User: How does a small protein grip a surface that mixes charged side chains, which are comfortable in water, with prolines, tyrosines and other groups that are more readily buried? The target is the DNA G:T-mismatch repair endonuclease from Pseudomonadota, and the starting design is a 73-residue minibinder.

Target: MATKGVLRDRARGMRKQPSQAERALWDSLRANKLGAKFRRQHPVAPYIADFACVEARLIVEIDGRSHDNAEQVHYDEARTKALAESGWRVLRVRDDDVLAAPQTVIAKITQALHP

Starting binder: QDEENAEDELILEILQAMFKAGQEIIEEIEERYGDDDDDEDQRRLYRFIRFLQKYYRYYWLEEREREEEREEQ

The two are predicted to dock like this:
Amino acid sequence: MATKGVLRDRARGMRKQPSQAERALWDSLRANKLGAKFRRQHPVAPYIADFACVEARLIVEIDGRSHDNAEQVHYDEARTKALAESGWRVLRVRDDDVLAAPQTVIAKITQALHP
Amino acid sequence: QDEENAEDELILEILQAMFKAGQEIIEEIEERYGDDDDDEDQRRLYRFIRFLQKYYRYYWLEEREREEEREEQ
């Protein structure tokens, strides 16, 4: 077991910081701006969704370019399947699009809210 | 090795059940009291749930690795 100081340093390094895309999208979703209440980093057992509207059962995920290893890819695939099987609709948007074409992303989310 | 797989499976089931209970508590709190990002108790609950997800992922990967080793033998 690591010492308390080492655990604190590792936790600080592992603390998730919102990306620029995550912050930009949240500014558009928060405070019911799209007419639906979104949560950031919302638990959907046993996973945590980037953004979730519980009422609509809609998850919005920001996909960035990744350097994931094969184990991470397998875990992410199992996660995606499990969320869909649990009745959540998952809309994936690219971080590039959030930054470069935010109105297109917002239109996709708005349409997903009112299919 | 078989005992380790059985322990990992039990741990995954326990972690998932605890995570689901935490999710239900969050949803009930939000339904009754509304969303309050400033509430320290709500922030503590979210931190606990993130902790559960990290361990779920860890044991999920360990279980998968042991299954792959068994299949290779």

Reply: In general, a binder has to fit the nonpolar patches while offering partners to any polar groups it shields from water. The starting design has no reliably predicted position on this target. All structures and outcomes here come from computation, not measurement. Each candidate is compared with the parent sequence, meaning the best design up to that point.

User: What does R64L, in the binder's second helix, do?

Reply: It is predicted to impair binding. Leucine replaces a positive charge with a hydrophobic group, but neither version docks convincingly, so contacts cannot explain the difference. R64 stays.

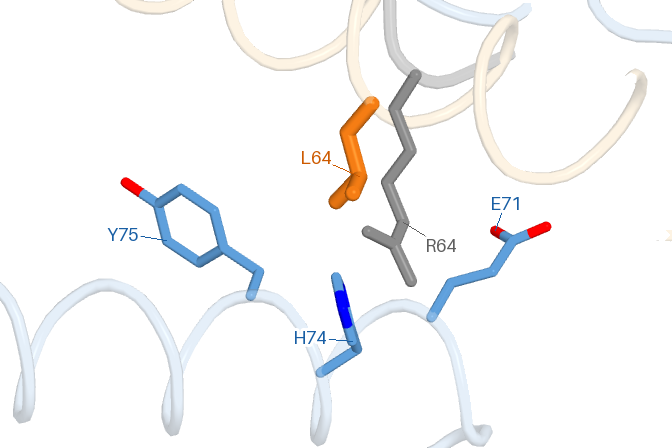
R64L near target E71, H74 and Y75, with the old binder laid onto the new pose; close-ups show the old side chain in gray, the new in orange and target residues in blue. These views use one predicted model apiece and draw its polar contacts as dashes; the text goes by what most predictions agree on, which may be fewer bonds.

User: And F19K, in the first helix?

Reply: Predicted affinity is lower. An aromatic ring gives way to a flexible, charged chain, which may remove useful nonpolar surface. That is only an inference, since the binder's placement is uncertain before and after. The parent sequence keeps F19.

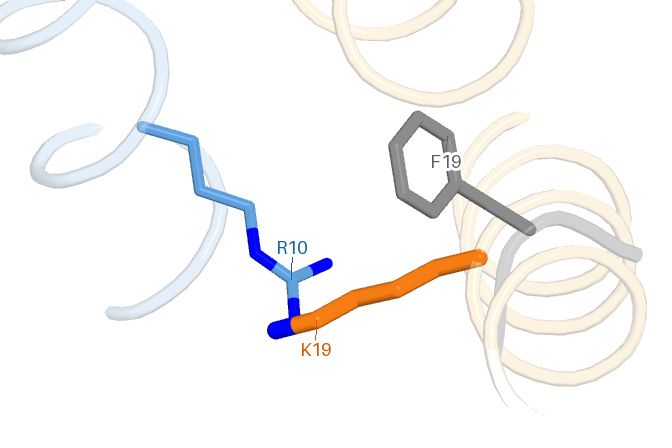
F19K with target R10, the old binder superimposed on the new pose.

User: How does W60I fare in the second helix?

Reply: This mutation is predicted to be damaging, and it is dropped. Again there is no dependable complex to inspect on either side. Both residues are hydrophobic, so the size or flat shape of tryptophan may be what matters.

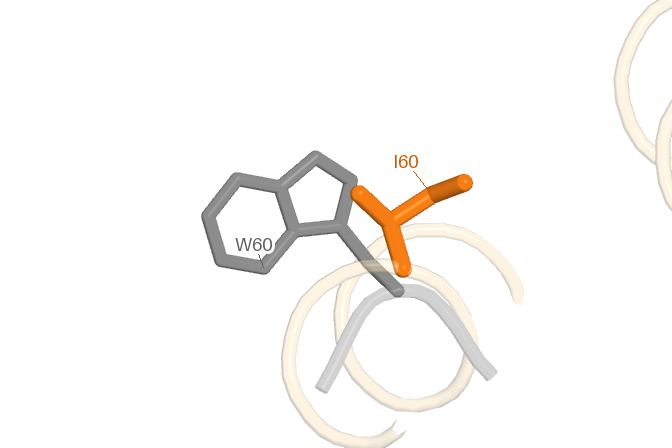
W60I, with the old binder laid onto the new pose and no target residue near enough to draw.

User: What about D35Q, in the binder's loop?

Reply: D35Q is predicted to improve binding. The binder now takes up a credible position, with Q35 resting against target R39. Aspartate might seem the natural partner for arginine, but this loop is already crowded with acids. A neutral amide may ease their mutual repulsion or cost less to withdraw from water. This candidate becomes the parent sequence.

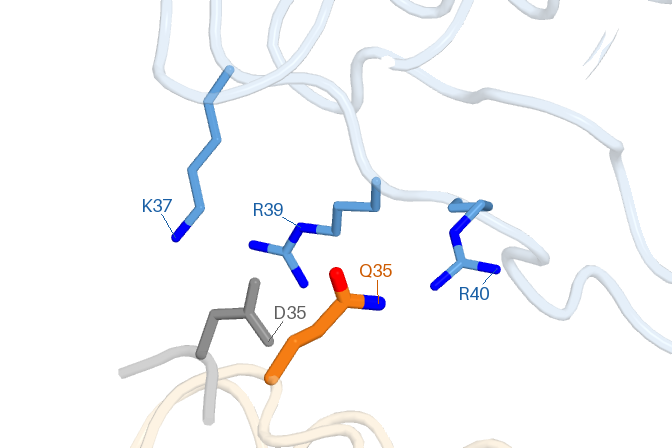
D35Q beside target K37, R39 and R40.

User: What happens with L61I, in the second helix?

Reply: It is predicted to be tolerated, with no real gain. Leucine and isoleucine both lie against target E71, suggesting that this contact is indifferent to where the side chain branches. L61 is retained.

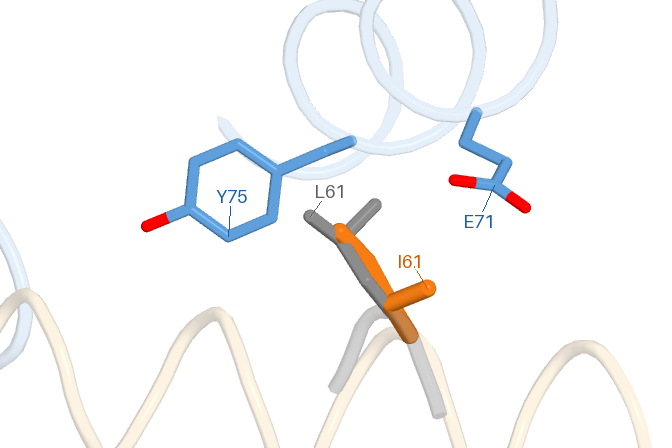
L61I with target E71 and Y75.

User: Suppose Q35E in the loop is combined with E68H in the second helix?

Reply: Predicted affinity is far lower. In the parent sequence, Q35 meets target R39, while binder E68 sits near the similarly charged target E71. With both mutations, the binder can no longer be placed with confidence. Restoring an acid at position 35 is a plausible cause, given how aspartate fares there, but the histidine could also contribute. Neither mutation is kept.

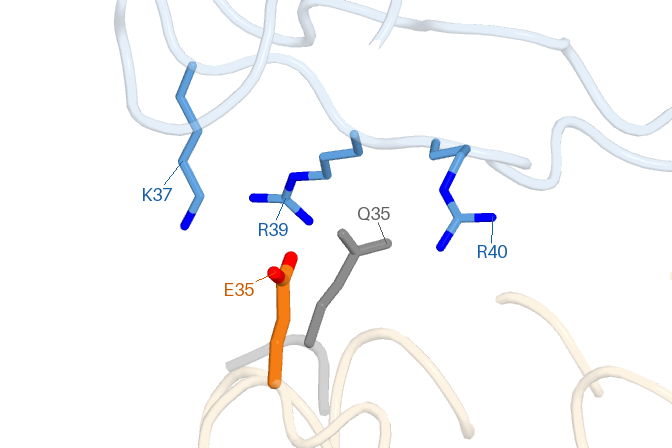
Q35E near target K37, R39 and R40, with the variant laid onto the earlier design's pose.

User: How about I14T in the first helix together with E65R in the second?

Reply: The pair is predicted to be advantageous. Binder position 14 has no consistent target contact as either residue. Binder E65 lies close to target E71, acid against acid, whereas R65 just grazes it. Relief of that repulsion is a reasonable explanation, although the two mutations are not tested separately. The gain comes despite binder Y56 losing its contact with target Y75, and both mutations enter the parent sequence.

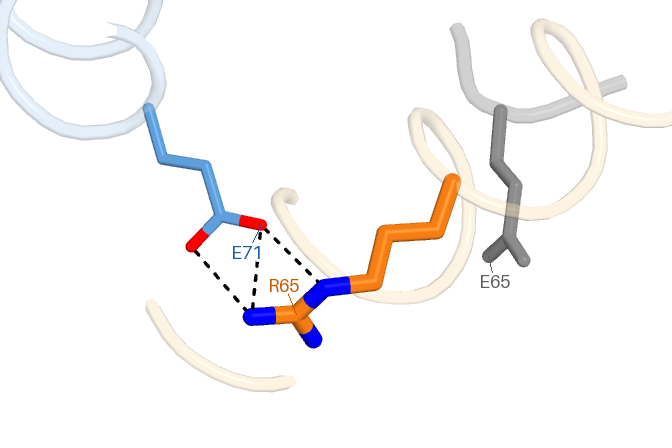
E65R next to target E71.

User: What do R50S and Y56K, both in the second helix, do together?

Reply: They are predicted to impair binding severely. Beforehand, R50 leans on target I48, and Y56 covers target P46 and Y47. Afterwards, no trustworthy arrangement emerges. Serine lacks arginine's reach and lysine lacks tyrosine's flat face, so either could leave this largely nonpolar patch poorly covered. The blame cannot be apportioned, and the candidate is discarded.

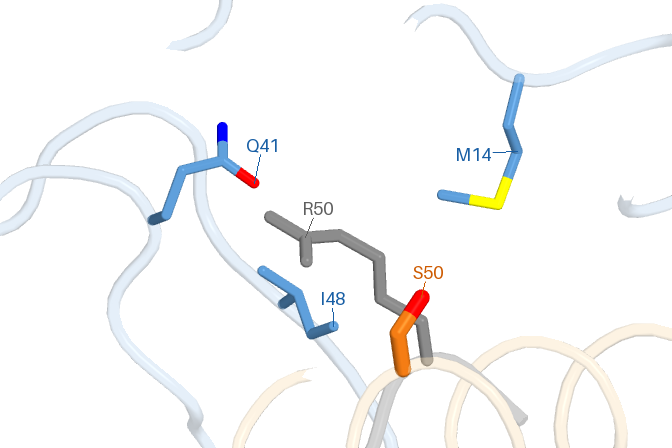
R50S with target M14, Q41 and I48, the variant superimposed on the earlier design's pose.

User: What is the result of D37Q, in the loop?

Reply: Predicted affinity is essentially unchanged. D37 forms a salt bridge with target R40, which glutamine only brushes. An exposed ion pair often yields little net benefit because water solvates the separate charges well, and that may apply here. The parent sequence keeps D37.

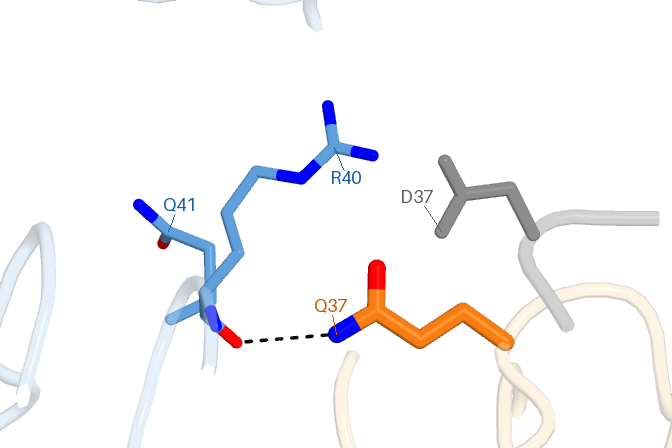
D37Q beside target R40 and Q41.

User: And E31Q, in the first helix?

Reply: This one is predicted to be neutral. Neither glutamate nor glutamine engages the target consistently. Elsewhere, binder R50 gains a hydrogen bond to target Q41, but no overall advantage follows, and the mutation is not carried forward.

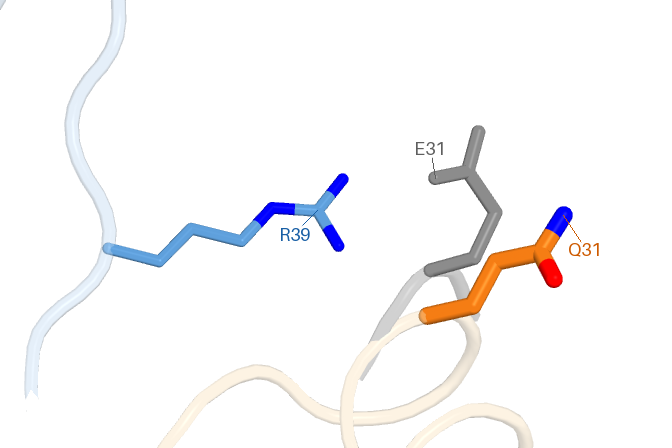
E31Q with target R39.

User: What does K54R do in the second helix?

Reply: It leaves predicted affinity about where it is. The positive charge is conserved, and neither side chain finds a lasting partner on the target, so arginine's extra hydrogen-bonding capacity apparently goes unused. K54 remains.

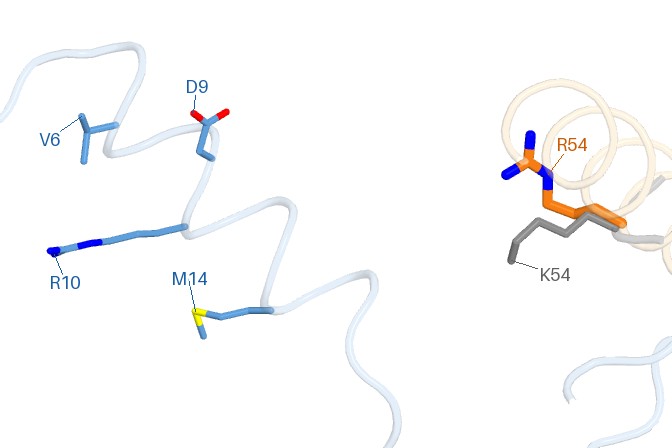
K54R with target V6, D9, R10 and M14.

User: How does Q53W, in the same helix, turn out?

Reply: It is predicted to be highly damaging. Q53 nestles against target Y47 and I48 and hydrogen-bonds to the I48 backbone. With tryptophan, the complex loses its well-defined arrangement. A strand's backbone needs a precisely placed partner, and the bulky, rigid indole probably cannot fit the space or reproduce that bond. Q53 stays.

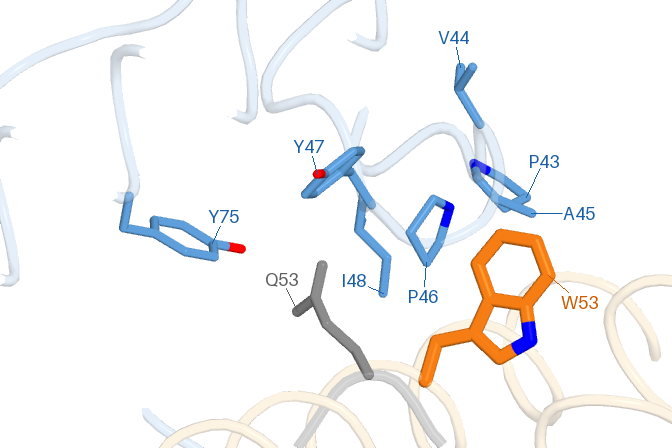
Q53W among target P43, V44, A45, P46, Y47, I48 and Y75.

User: What about E27F, in the first helix?

Reply: Predicted affinity is much higher. Glutamate makes only glancing contact with target H42 and P43, whereas phenylalanine settles against both. Histidine and proline rings are good partners for an aromatic face, which likely covers them without the cost of burying a charge.

Other contacts shift too. Binder I49 now meets target P43, and binder Q53 gains a hydrogen bond to target R79. Meanwhile, binder I26 loses contact with P43, and binder Q23 gives up its hydrogen bond to that proline's backbone. The benefit may therefore reflect some reseating as well as the ring itself. E27F joins the parent sequence.

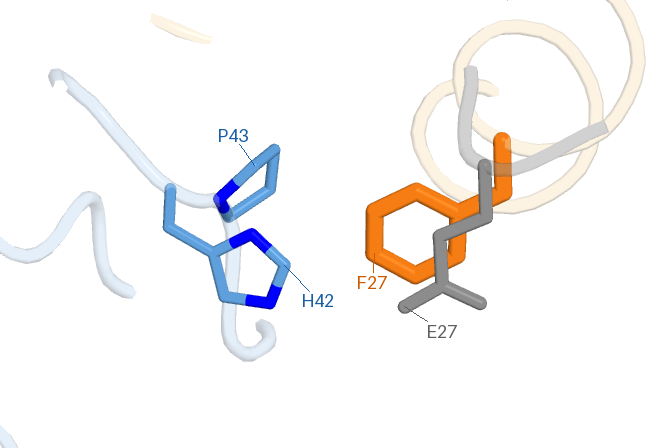
E27F beside target H42 and P43.

User: What follows from Q16K, also in the first helix?

Reply: The mutation is predicted to be tolerated, without improvement. Q16 touches target P46, and lysine extends that contact to A45. However, a salt bridge between binder D37 and target R15 disappears. These changes may offset each other, or both may be minor. Q16 is kept.

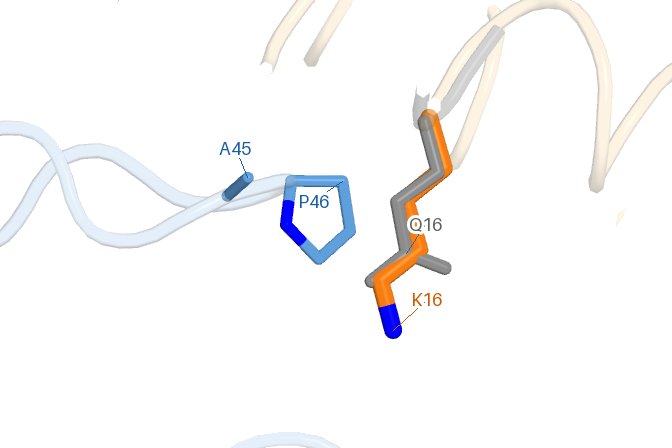
Q16K with target A45 and P46.

User: And R57K, in the second helix?

Reply: Binding is predicted to stay much the same. Both side chains lie along target Y75, and lysine adds a hydrogen bond to target Q72. Either long, positively charged chain seems to suit the tyrosine, while the added bond may merely replace one with water. The parent sequence retains R57.

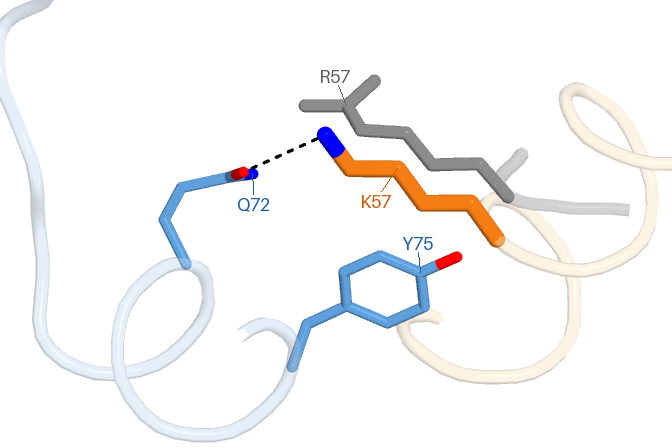
R57K near target Q72 and Y75.

User: How does Q53E fare?

Reply: It is predicted to be tolerated, with no net change. Glutamate preserves the contacts with target Y47 and I48, including the backbone hydrogen bond, but lacks glutamine's bond to target R79. Binder D37 also loses its salt bridge to target R15, and binder R50 its contact with target K16. Set beside Q53W, this suggests that size and access to the backbone matter more here than charge. Q53E is not adopted.

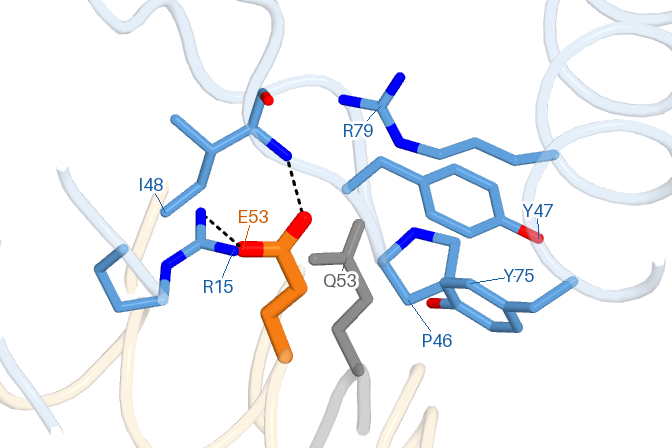
Q53E with target R15, P46, Y47, I48, Y75 and R79.

User: Which design comes out best overall?

Reply: It is the one carrying I14T, E27F, D35Q and E65R. Its predicted affinity is far higher than that of the starting design, and its interface is modelled with confidence.

Final binder: QDEENAEDELILETLQAMFKAGQEIIFEIEERYGQDDDDEDQRRLYRFIRFLQKYYRYYWLEERRREEEREEQ

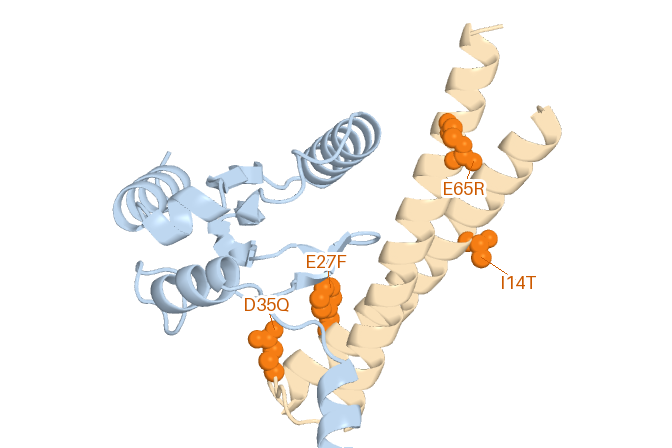
The whole final complex, with the target in pale blue, the binder in pale orange and the side chains that differ from the start as orange spheres.

User: So what does this target want from a binder?

Reply: The predictions favor aromatic and aliphatic cover over the target's stretch from H42 to I48. Binder F27 is the clearest case, and F19, Y46, I49 and Y56 share that surface in the final model. Among them, binder position 53 appears to need a slim polar side chain, glutamine or glutamate, that reaches the backbone of target I48.

On the neighboring target helix, binder W60 spans H74, Y75 and A78, and tryptophan is preferred to isoleucine, at least in the starting design. Binder position 57 accepts arginine or lysine, and position 61 leucine or isoleucine. In the binder's loop, D37 pairs with target R15 and R40, and D38 with target R12, although the charge at 37 seems dispensable. At 35, neutral glutamine is favored even beside an arginine.

The predictions argue against a bulky ring at binder position 53, an acid at 35, lysine at 19, and the combination of R50S and Y56K. More tentatively, they favor keeping negative charge off position 65, where it faces target E71.